The target is small ribosomal subunit protein bS6 from a Chlamydiota bacterium.

Target sequence: MSKQQRVRLYEGMYILKSTLGEEAHQKALERIFGIITAQGGEVKKLFDMGRRRLAYEIKENREGHYILIFFEAPSSGLIEINRENGFHEDLLRSMIITAEVVPEEISFKQLVQV

Starting antibody Fv, with VH and VL each numbered sequentially: VH: EVQLQQSGAELVKPGASVKLSCTASGFTDTRYFLHWVKQRPEQGLEWIGRIFIGLGITKYDPKFQGKATITADTSSNSAYLQLSSLTSEDTAVYYCSRRGAPYFFVYWGQGTLVTVSA VL: DIQMTQSPSSLSASLGGKVTITCKASQDTNMIIAWYQHKPGKGPRLLIHYAKFLAPGIPSRFSGSGSGRDYSFSISNLEPEDIATYYCLQRVGPYTFGGGTKLEIK

All structures and outcomes here are computed predictions, not measurements, and real binding may differ.

## Round 1: VL Ile32

With valine in place of VL Ile32, the binder is predicted to bind far more loosely than the starting design, our first reference. The isoleucine, in CDR-L1, only grazes target Val43, yet the variant cannot be placed reliably on the target. So faint a contact does not explain the cost of removing one carbon, and the reference stays.

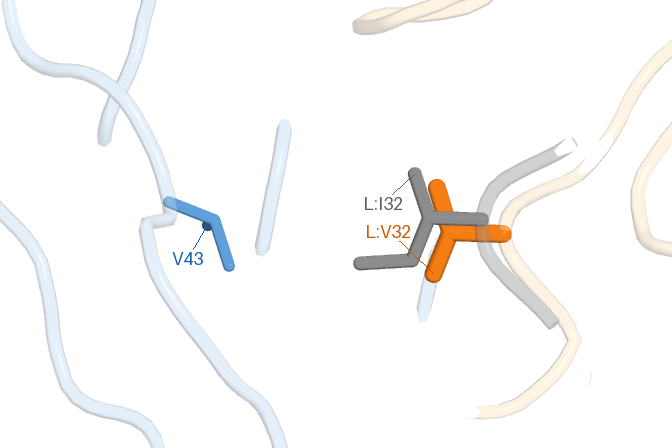
Valine (orange) in place of VL Ile32 (gray), with target Val43 in blue. Each close-up shows one of several predicted models, with close polar atoms joined by dashes; the text counts only contacts that most of the models share.

## Round 2: VH Ile57

Phenylalanine in place of VH Ile57 is predicted to underperform the reference by a wide margin. This CDR-H2 isoleucine rests against target Gln5, Val7 and Pro74, while the variant has no dependable binding position. A rigid aromatic ring may fit this patch poorly, and isoleucine is kept.

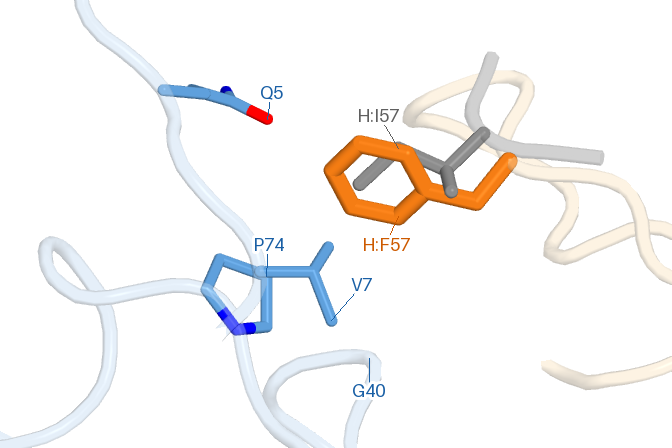
Phenylalanine in place of VH Ile57, with target Gln5, Val7, Gly40 and Pro74.

## Round 3: VH Tyr103

For the binder carrying aspartate in place of VH Tyr103, predicted association is on par with the reference. The CDR-H3 tyrosine lies against target Phe33, Thr37, Glu42 and Val43 and hydrogen-bonds to the Val43 backbone. Aspartate merely brushes target Glu30, Phe33, Gly34 and Thr37. The ring apparently contributes less than its contacts suggest, but with no gain the reference stands.

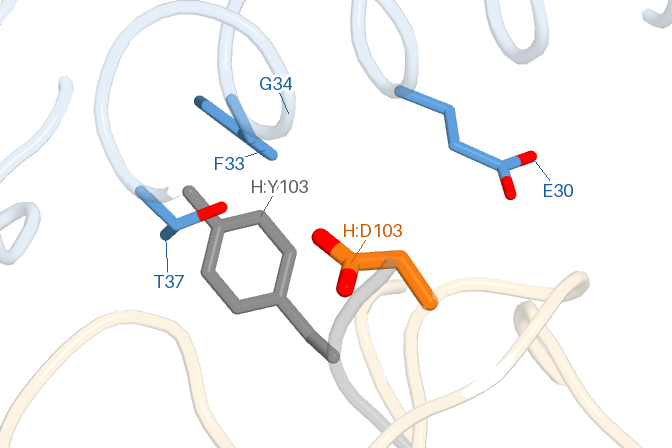
Aspartate in place of VH Tyr103, with the old binder laid onto the new pose beside target Glu30, Phe33, Gly34 and Thr37.

## Round 4: VH Arg31

Tyrosine in place of VH Arg31 is predicted to weaken binding greatly. The CDR-H1 arginine has only glancing contact with target Ala38 and Gln39, at the end of a helix, and the variant yields no trustworthy complex. Positive charge may suit a helix's C-terminal end, though the contacts do not establish this. Arginine stays.

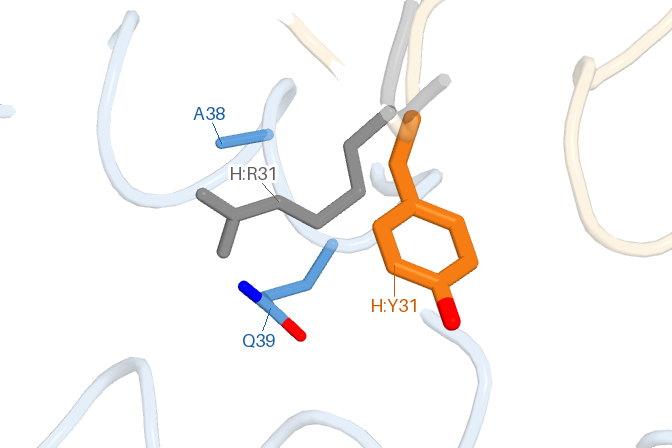
Tyrosine in place of VH Arg31, laid onto the earlier pose beside target Ala38 and Gln39.

## Round 5: VL Asn30, Met31, Ile32 and Arg91

This round puts glycine in place of VL Asn30, leucine in place of VL Met31, valine in place of VL Ile32 and threonine in place of VL Arg91. As a result, predicted affinity increases greatly, and the variant becomes the reference.

In CDR-L1, Asn30 lay against target Leu46 and hydrogen-bonded to its backbone, whereas Gly30 bonds to it backbone to backbone. Leu31 skims that same leucine, where methionine had no stable contact, and Val32 goes from the old grazing contact with target Val43 to packing against target Lys45. In CDR-L3, Thr91 gives up arginine's salt bridge to target Glu42 and bond to the Val43 backbone, and only brushes target Val43 and Lys44.

Elsewhere, VL Asp28 and Val92 gain backbone hydrogen bonds to target Lys45 and Lys44, respectively, and VL Phe53 meets target Leu29. Less bulk and positive charge may let VL settle along this lysine-bearing strand, but no single substitution can take the credit. The valine that was costly alone is accommodated here, so context matters.

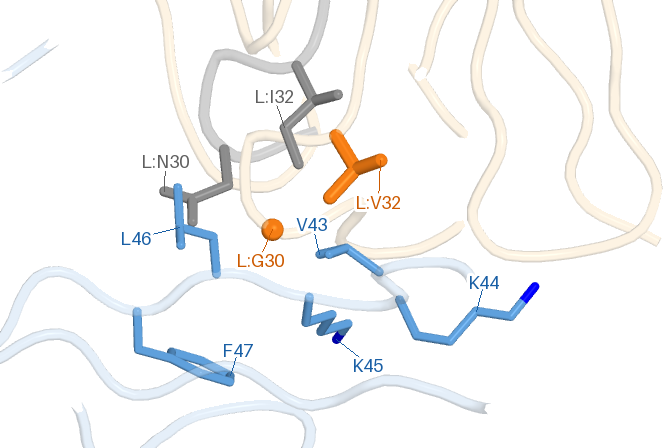
Valine in place of VL Ile32 and glycine in place of VL Asn30, with target Val43 through Phe47.

## Round 6: VH Arg31 and VL Gly30

The variant with leucine in place of VH Arg31 and arginine in place of VL Gly30 has far lower predicted affinity and is set aside. In the reference, VH Arg31 leans on target Ala38 and VL Gly30 pairs with the backbone of target Leu46. The variant cannot be positioned with confidence. The new arginine may crowd the strand or repel its lysines, although losing the VH charge could also matter.

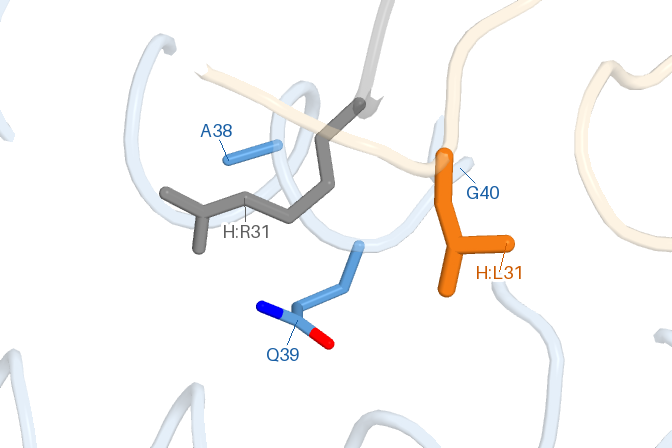
Leucine in place of VH Arg31, laid onto the earlier pose beside target Ala38, Gln39 and Gly40.

## Round 7: VH Phe33

With asparagine in place of VH Phe33, the binder is predicted to bind more loosely. The CDR-H1 ring covers target Thr37, Gly40, Gly41 and Glu42, while asparagine hardly reaches the glycines. Glycines leave the backbone exposed, and a flat ring probably covers that surface better than a short polar side chain. Phenylalanine is retained.

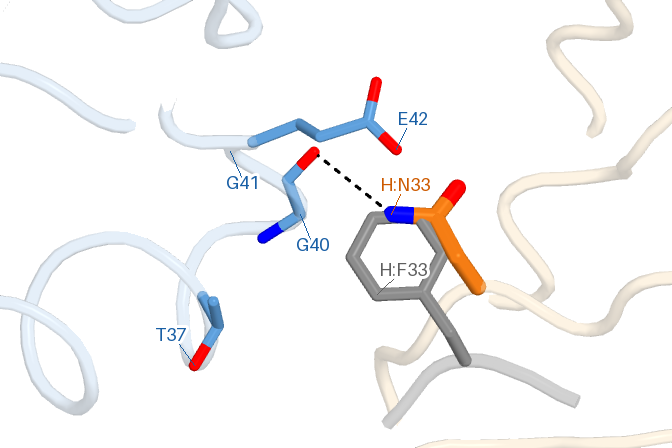
Asparagine in place of VH Phe33, with target Thr37, Gly40, Gly41 and Glu42.

## Round 8: VH Ile57, Lys59 and Tyr103, and VL Gly30

Here glycine goes in place of VH Ile57, arginine in place of VH Lys59, asparagine in place of VH Tyr103 and serine in place of VL Gly30. The set is predicted to fall far short of the reference and is dropped.

Glycine loses isoleucine's packing against target Val7 and Pro74. Asparagine only skims target Phe33 and Thr37, where tyrosine rested on the former. The other changes look helpful: arginine trades lysine's proximity to the like-charged target Lys44 for a salt bridge with target Glu72, and serine still bonds to the target Leu46 backbone while touching Lys45 and Phe47. Lost hydrophobic packing may outweigh these gains, but the effects cannot be separated.

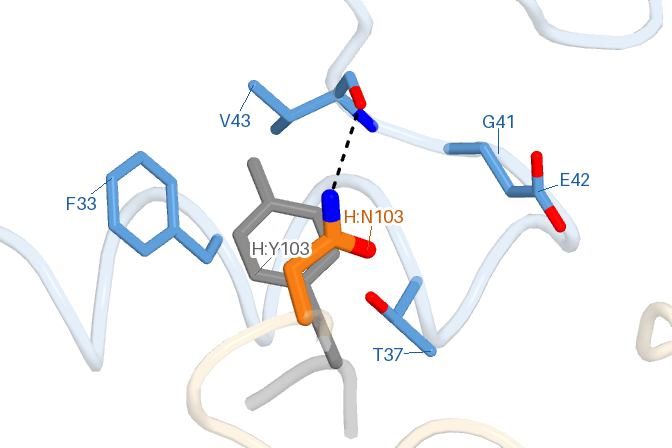
Asparagine in place of VH Tyr103, with target Phe33, Thr37 and Gly41 through Val43.

## Round 9: VL Val92

For the binder carrying serine in place of VL Val92, predicted association is favored over the reference. Both CDR-L3 residues hydrogen-bond to target Lys44 through their backbone, but serine replaces valine's packing with a further bond to that lysine's backbone. A small hydroxyl seems well suited to the strand's exposed peptide groups. VH Tyr103 also gains packing against target Glu30, and VL Leu31 against target Leu46, while VL Asp28 loses its packing against target Lys45. This variant becomes the reference.

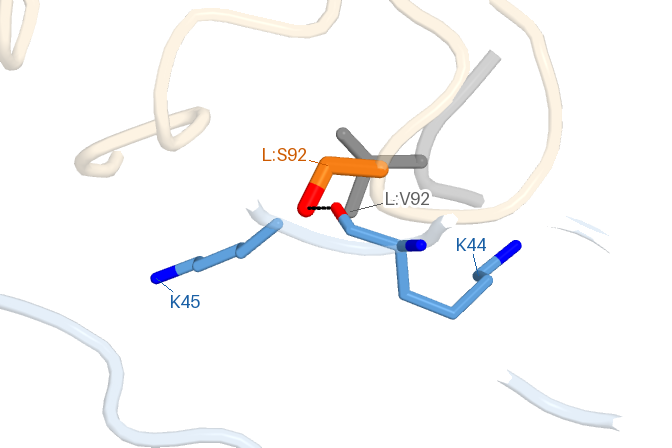
Serine in place of VL Val92, with target Lys44 and Lys45.

## Round 10: VH Ile57

Arginine in place of VH Ile57 is predicted to leave binding about unchanged. It keeps contact with target Val7 and exchanges packing against Gln5 and Pro74 for a hydrogen bond to the target Gly40 backbone. VH Tyr103 also stops packing against target Glu30. Unlike phenylalanine, arginine has a flexible stem that may stand in for isoleucine. The reference stays.

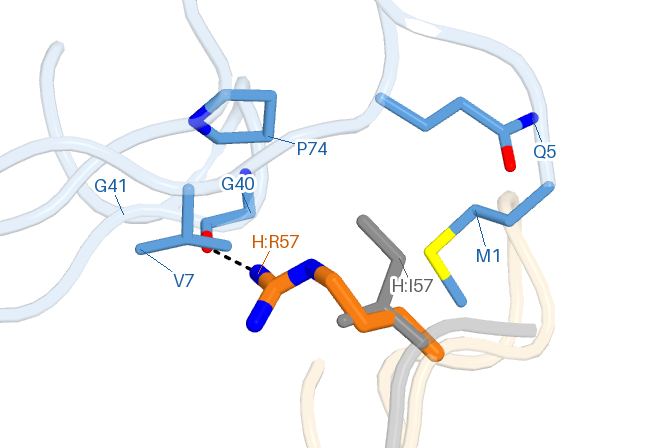
Arginine in place of VH Ile57, with target Gln5, Val7, Gly40 and Pro74.

## Round 11: VH Phe33 and VL Asp28, Thr91 and Ser92

This round puts tyrosine in place of VH Phe33, glutamine in place of VL Asp28, serine in place of VL Thr91 and methionine in place of VL Ser92. Predicted affinity decreases sharply as a result, and none is kept.

Tyrosine bonds to the target Gly40 backbone but gives up phenylalanine's packing over Thr37, Gly40 and Gly41. Glutamine preserves the backbone bond to target Lys45. VL Ser91 loses threonine's backbone bond to target Lys44, while methionine keeps its own and lies against Lys44 and Lys45, but lacks the hydroxyl bond. Packing against target Ala38, Pro74 and Leu46 fades elsewhere, suggesting a broad loosening with no single identifiable cause.

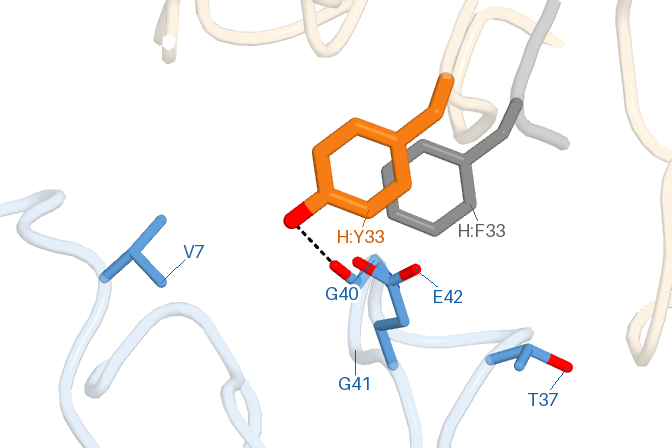
Tyrosine in place of VH Phe33, with target Val7, Thr37 and Gly40 through Glu42.

## Round 12: VH Arg99 and Ala101

The variant with aspartate in place of VH Arg99 and glycine in place of VH Ala101 has higher predicted affinity and becomes the reference. In CDR-H3, arginine only grazed target Thr37, and aspartate has no lasting contact. Glycine makes a backbone hydrogen bond to that threonine, where alanine had no stable partner.

VH Pro102 gains packing against target Phe33 and Gly34, and VH Lys59 gains a salt bridge with target Glu42, though VH Phe33 loses target Thr37. Glycine's flexibility may let the loop settle against the helix, but the charge reversal could contribute too.

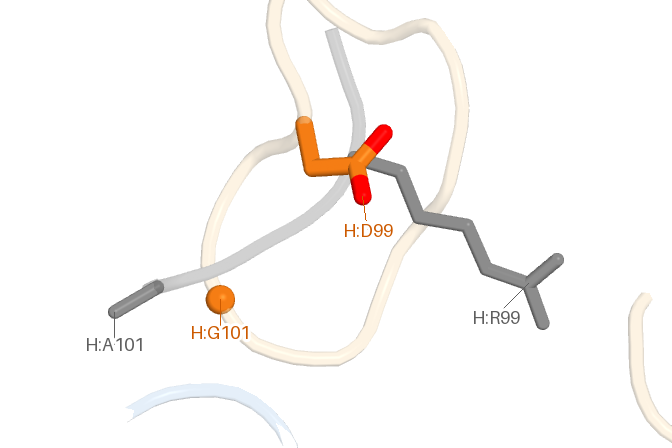
Glycine in place of VH Ala101 and aspartate in place of VH Arg99, with no target residue near enough to be drawn.

## Round 13: VL Leu54 and Gly93

With arginine in place of VL Leu54 and serine in place of VL Gly93, the binder is expected to bind about as before. Position 54, in CDR-L2, bonds to target Gln26 through its backbone with either side chain, and position 93, in CDR-L3, still only brushes target Lys44. Neither side chain seems to matter much. VH Phe33 gains contact with target Glu42, but the reference stands.

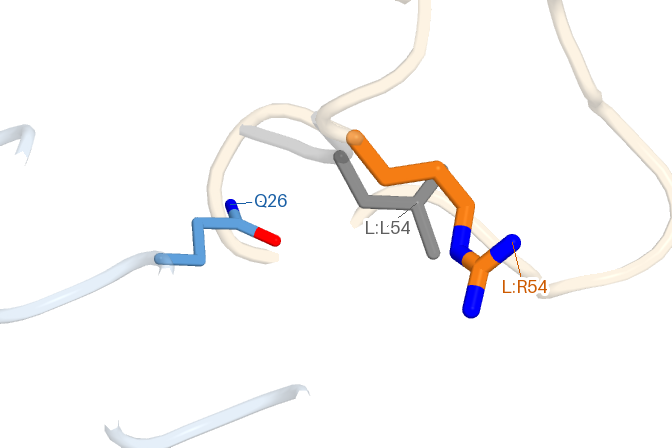
Arginine in place of VL Leu54, with target Gln26.

## Round 14: VH Phe33 and Phe104, and VL Phe53 and Tyr95

Tyrosine goes in place of VH Phe33, asparagine in place of VH Phe104, glutamine in place of VL Phe53 and lysine in place of VL Tyr95. Together they are predicted to underperform the reference heavily and are discarded.

Target Glu42 gains a hydrogen bond from the asparagine, where phenylalanine scarcely reached it, and a salt bridge from the lysine, replacing tyrosine's hydrogen bond and packing. But the binder shifts. VH Tyr33 sits on target Val43 instead of the glycines, and glutamine loses the ring's contacts with target Gln26 and Leu29. VH Leu55, VL Tyr50 and VL Leu54 also lose contacts. New polar bonds apparently cannot make up for so much lost aromatic packing.

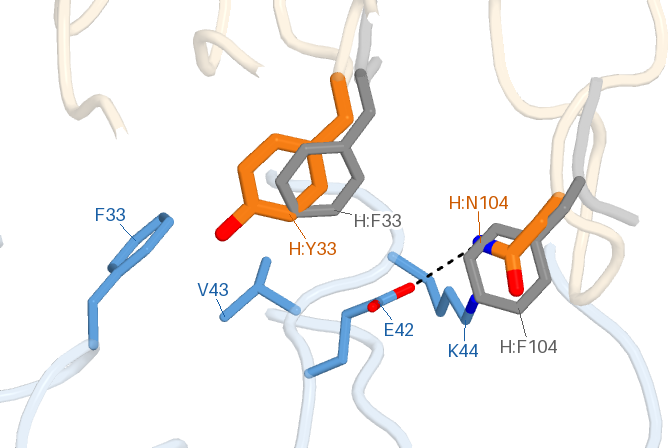
Tyrosine in place of VH Phe33 and asparagine in place of VH Phe104, with the old binder laid onto the new pose beside target Phe33 and Glu42 through Lys44.

## Round 15: VH Arg31 and Pro102, and VL Tyr50 and Phe53

For the binder carrying lysine in place of VH Arg31, alanine in place of VH Pro102, valine in place of VL Tyr50 and methionine in place of VL Phe53, predicted association is level with the reference, which stays.

Lysine still meets target Ala38, and methionine still covers target Gln26 and Leu29. Alanine keeps target Glu30 and Phe33 but loses Gly34, while valine keeps target Phe33 but loses Val43. VL Val32 stops packing against target Lys45, and VL Thr91 loses its bond to target Lys44. Preserving the charge and most helix packing seems to be enough.

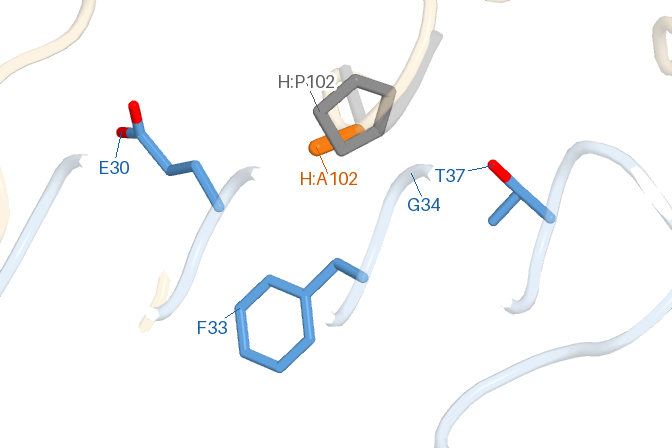
Alanine in place of VH Pro102, with target Glu30, Phe33, Gly34 and Thr37.

## Round 16: VL Phe53

Leucine in place of VL Phe53 is predicted to leave binding essentially unchanged. It keeps the CDR-L2 contact with target Gln26 but no longer reaches target Leu29, which suggests that the latter contact is dispensable. With no gain, phenylalanine stays.

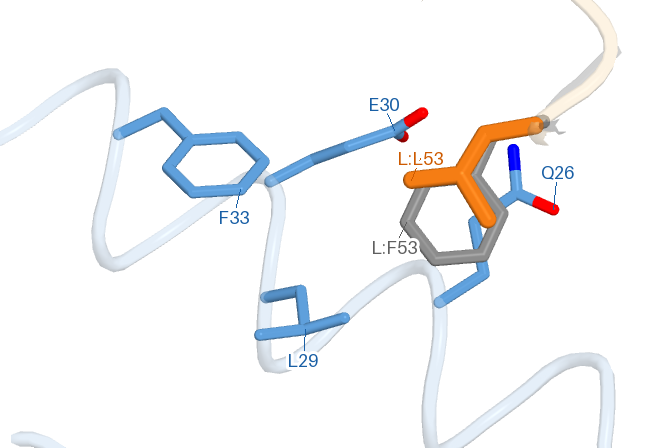
Leucine in place of VL Phe53, with target Gln26, Leu29, Glu30 and Phe33.

## The final design and what the target favors

The best design is the reference from round 12, predicted to bind far better than the start through a confidently modelled interface. It carries VH Asp99 and Gly101, with VL Gly30, Leu31, Val32, Thr91 and Ser92.

Final sequence: VH: EVQLQQSGAELVKPGASVKLSCTASGFTDTRYFLHWVKQRPEQGLEWIGRIFIGLGITKYDPKFQGKATITADTSSNSAYLQLSSLTSEDTAVYYCSRDGGPYFFVYWGQGTLVTVSA VL: DIQMTQSPSSLSASLGGKVTITCKASQDTGLVIAWYQHKPGKGPRLLIHYAKFLAPGIPSRFSGSGSGRDYSFSISNLEPEDIATYYCLQTSGPYTFGGGTKLEIK

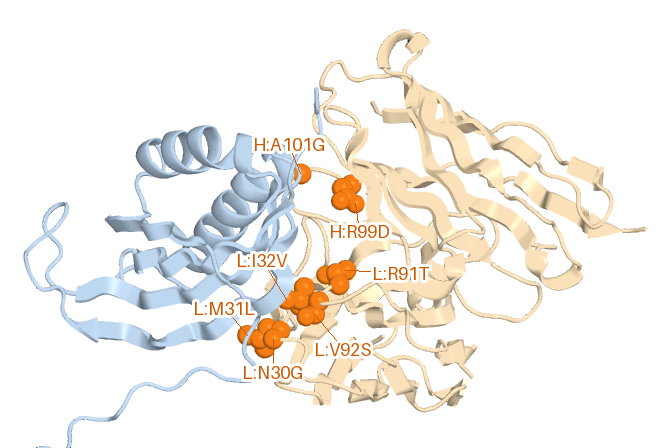
The final complex, with the target pale blue, the binder pale orange and side chains that differ from the start as orange spheres.

The predictions favor a binder that hydrogen-bonds along target Lys44 to Leu46, largely through its own backbone, using VL Asp28 and compact residues at VL 30, 91 and 92, with Val32 packing alongside. Only serine at VL 92 shows its benefit in isolation. Against the target helix, they favor glycine at VH 101, tested only together with Asp99, and nonpolar contact from VH 102 and VL 50 and 53, where the exact side chain seems less important.

Over target Gly40 and Gly41, the preferred residue is phenylalanine at VH 33, while target Val7 accepts isoleucine or arginine at VH 57. Target Glu42 is met by VH Arg50, VH Lys59 and VL Tyr95, and every variant that holds its ground keeps a positive charge at VH 31.

The predictions disfavor phenylalanine at VH 57, tyrosine at VH 31, asparagine at VH 33, and combinations that gain a salt bridge at the cost of several hydrophobic contacts.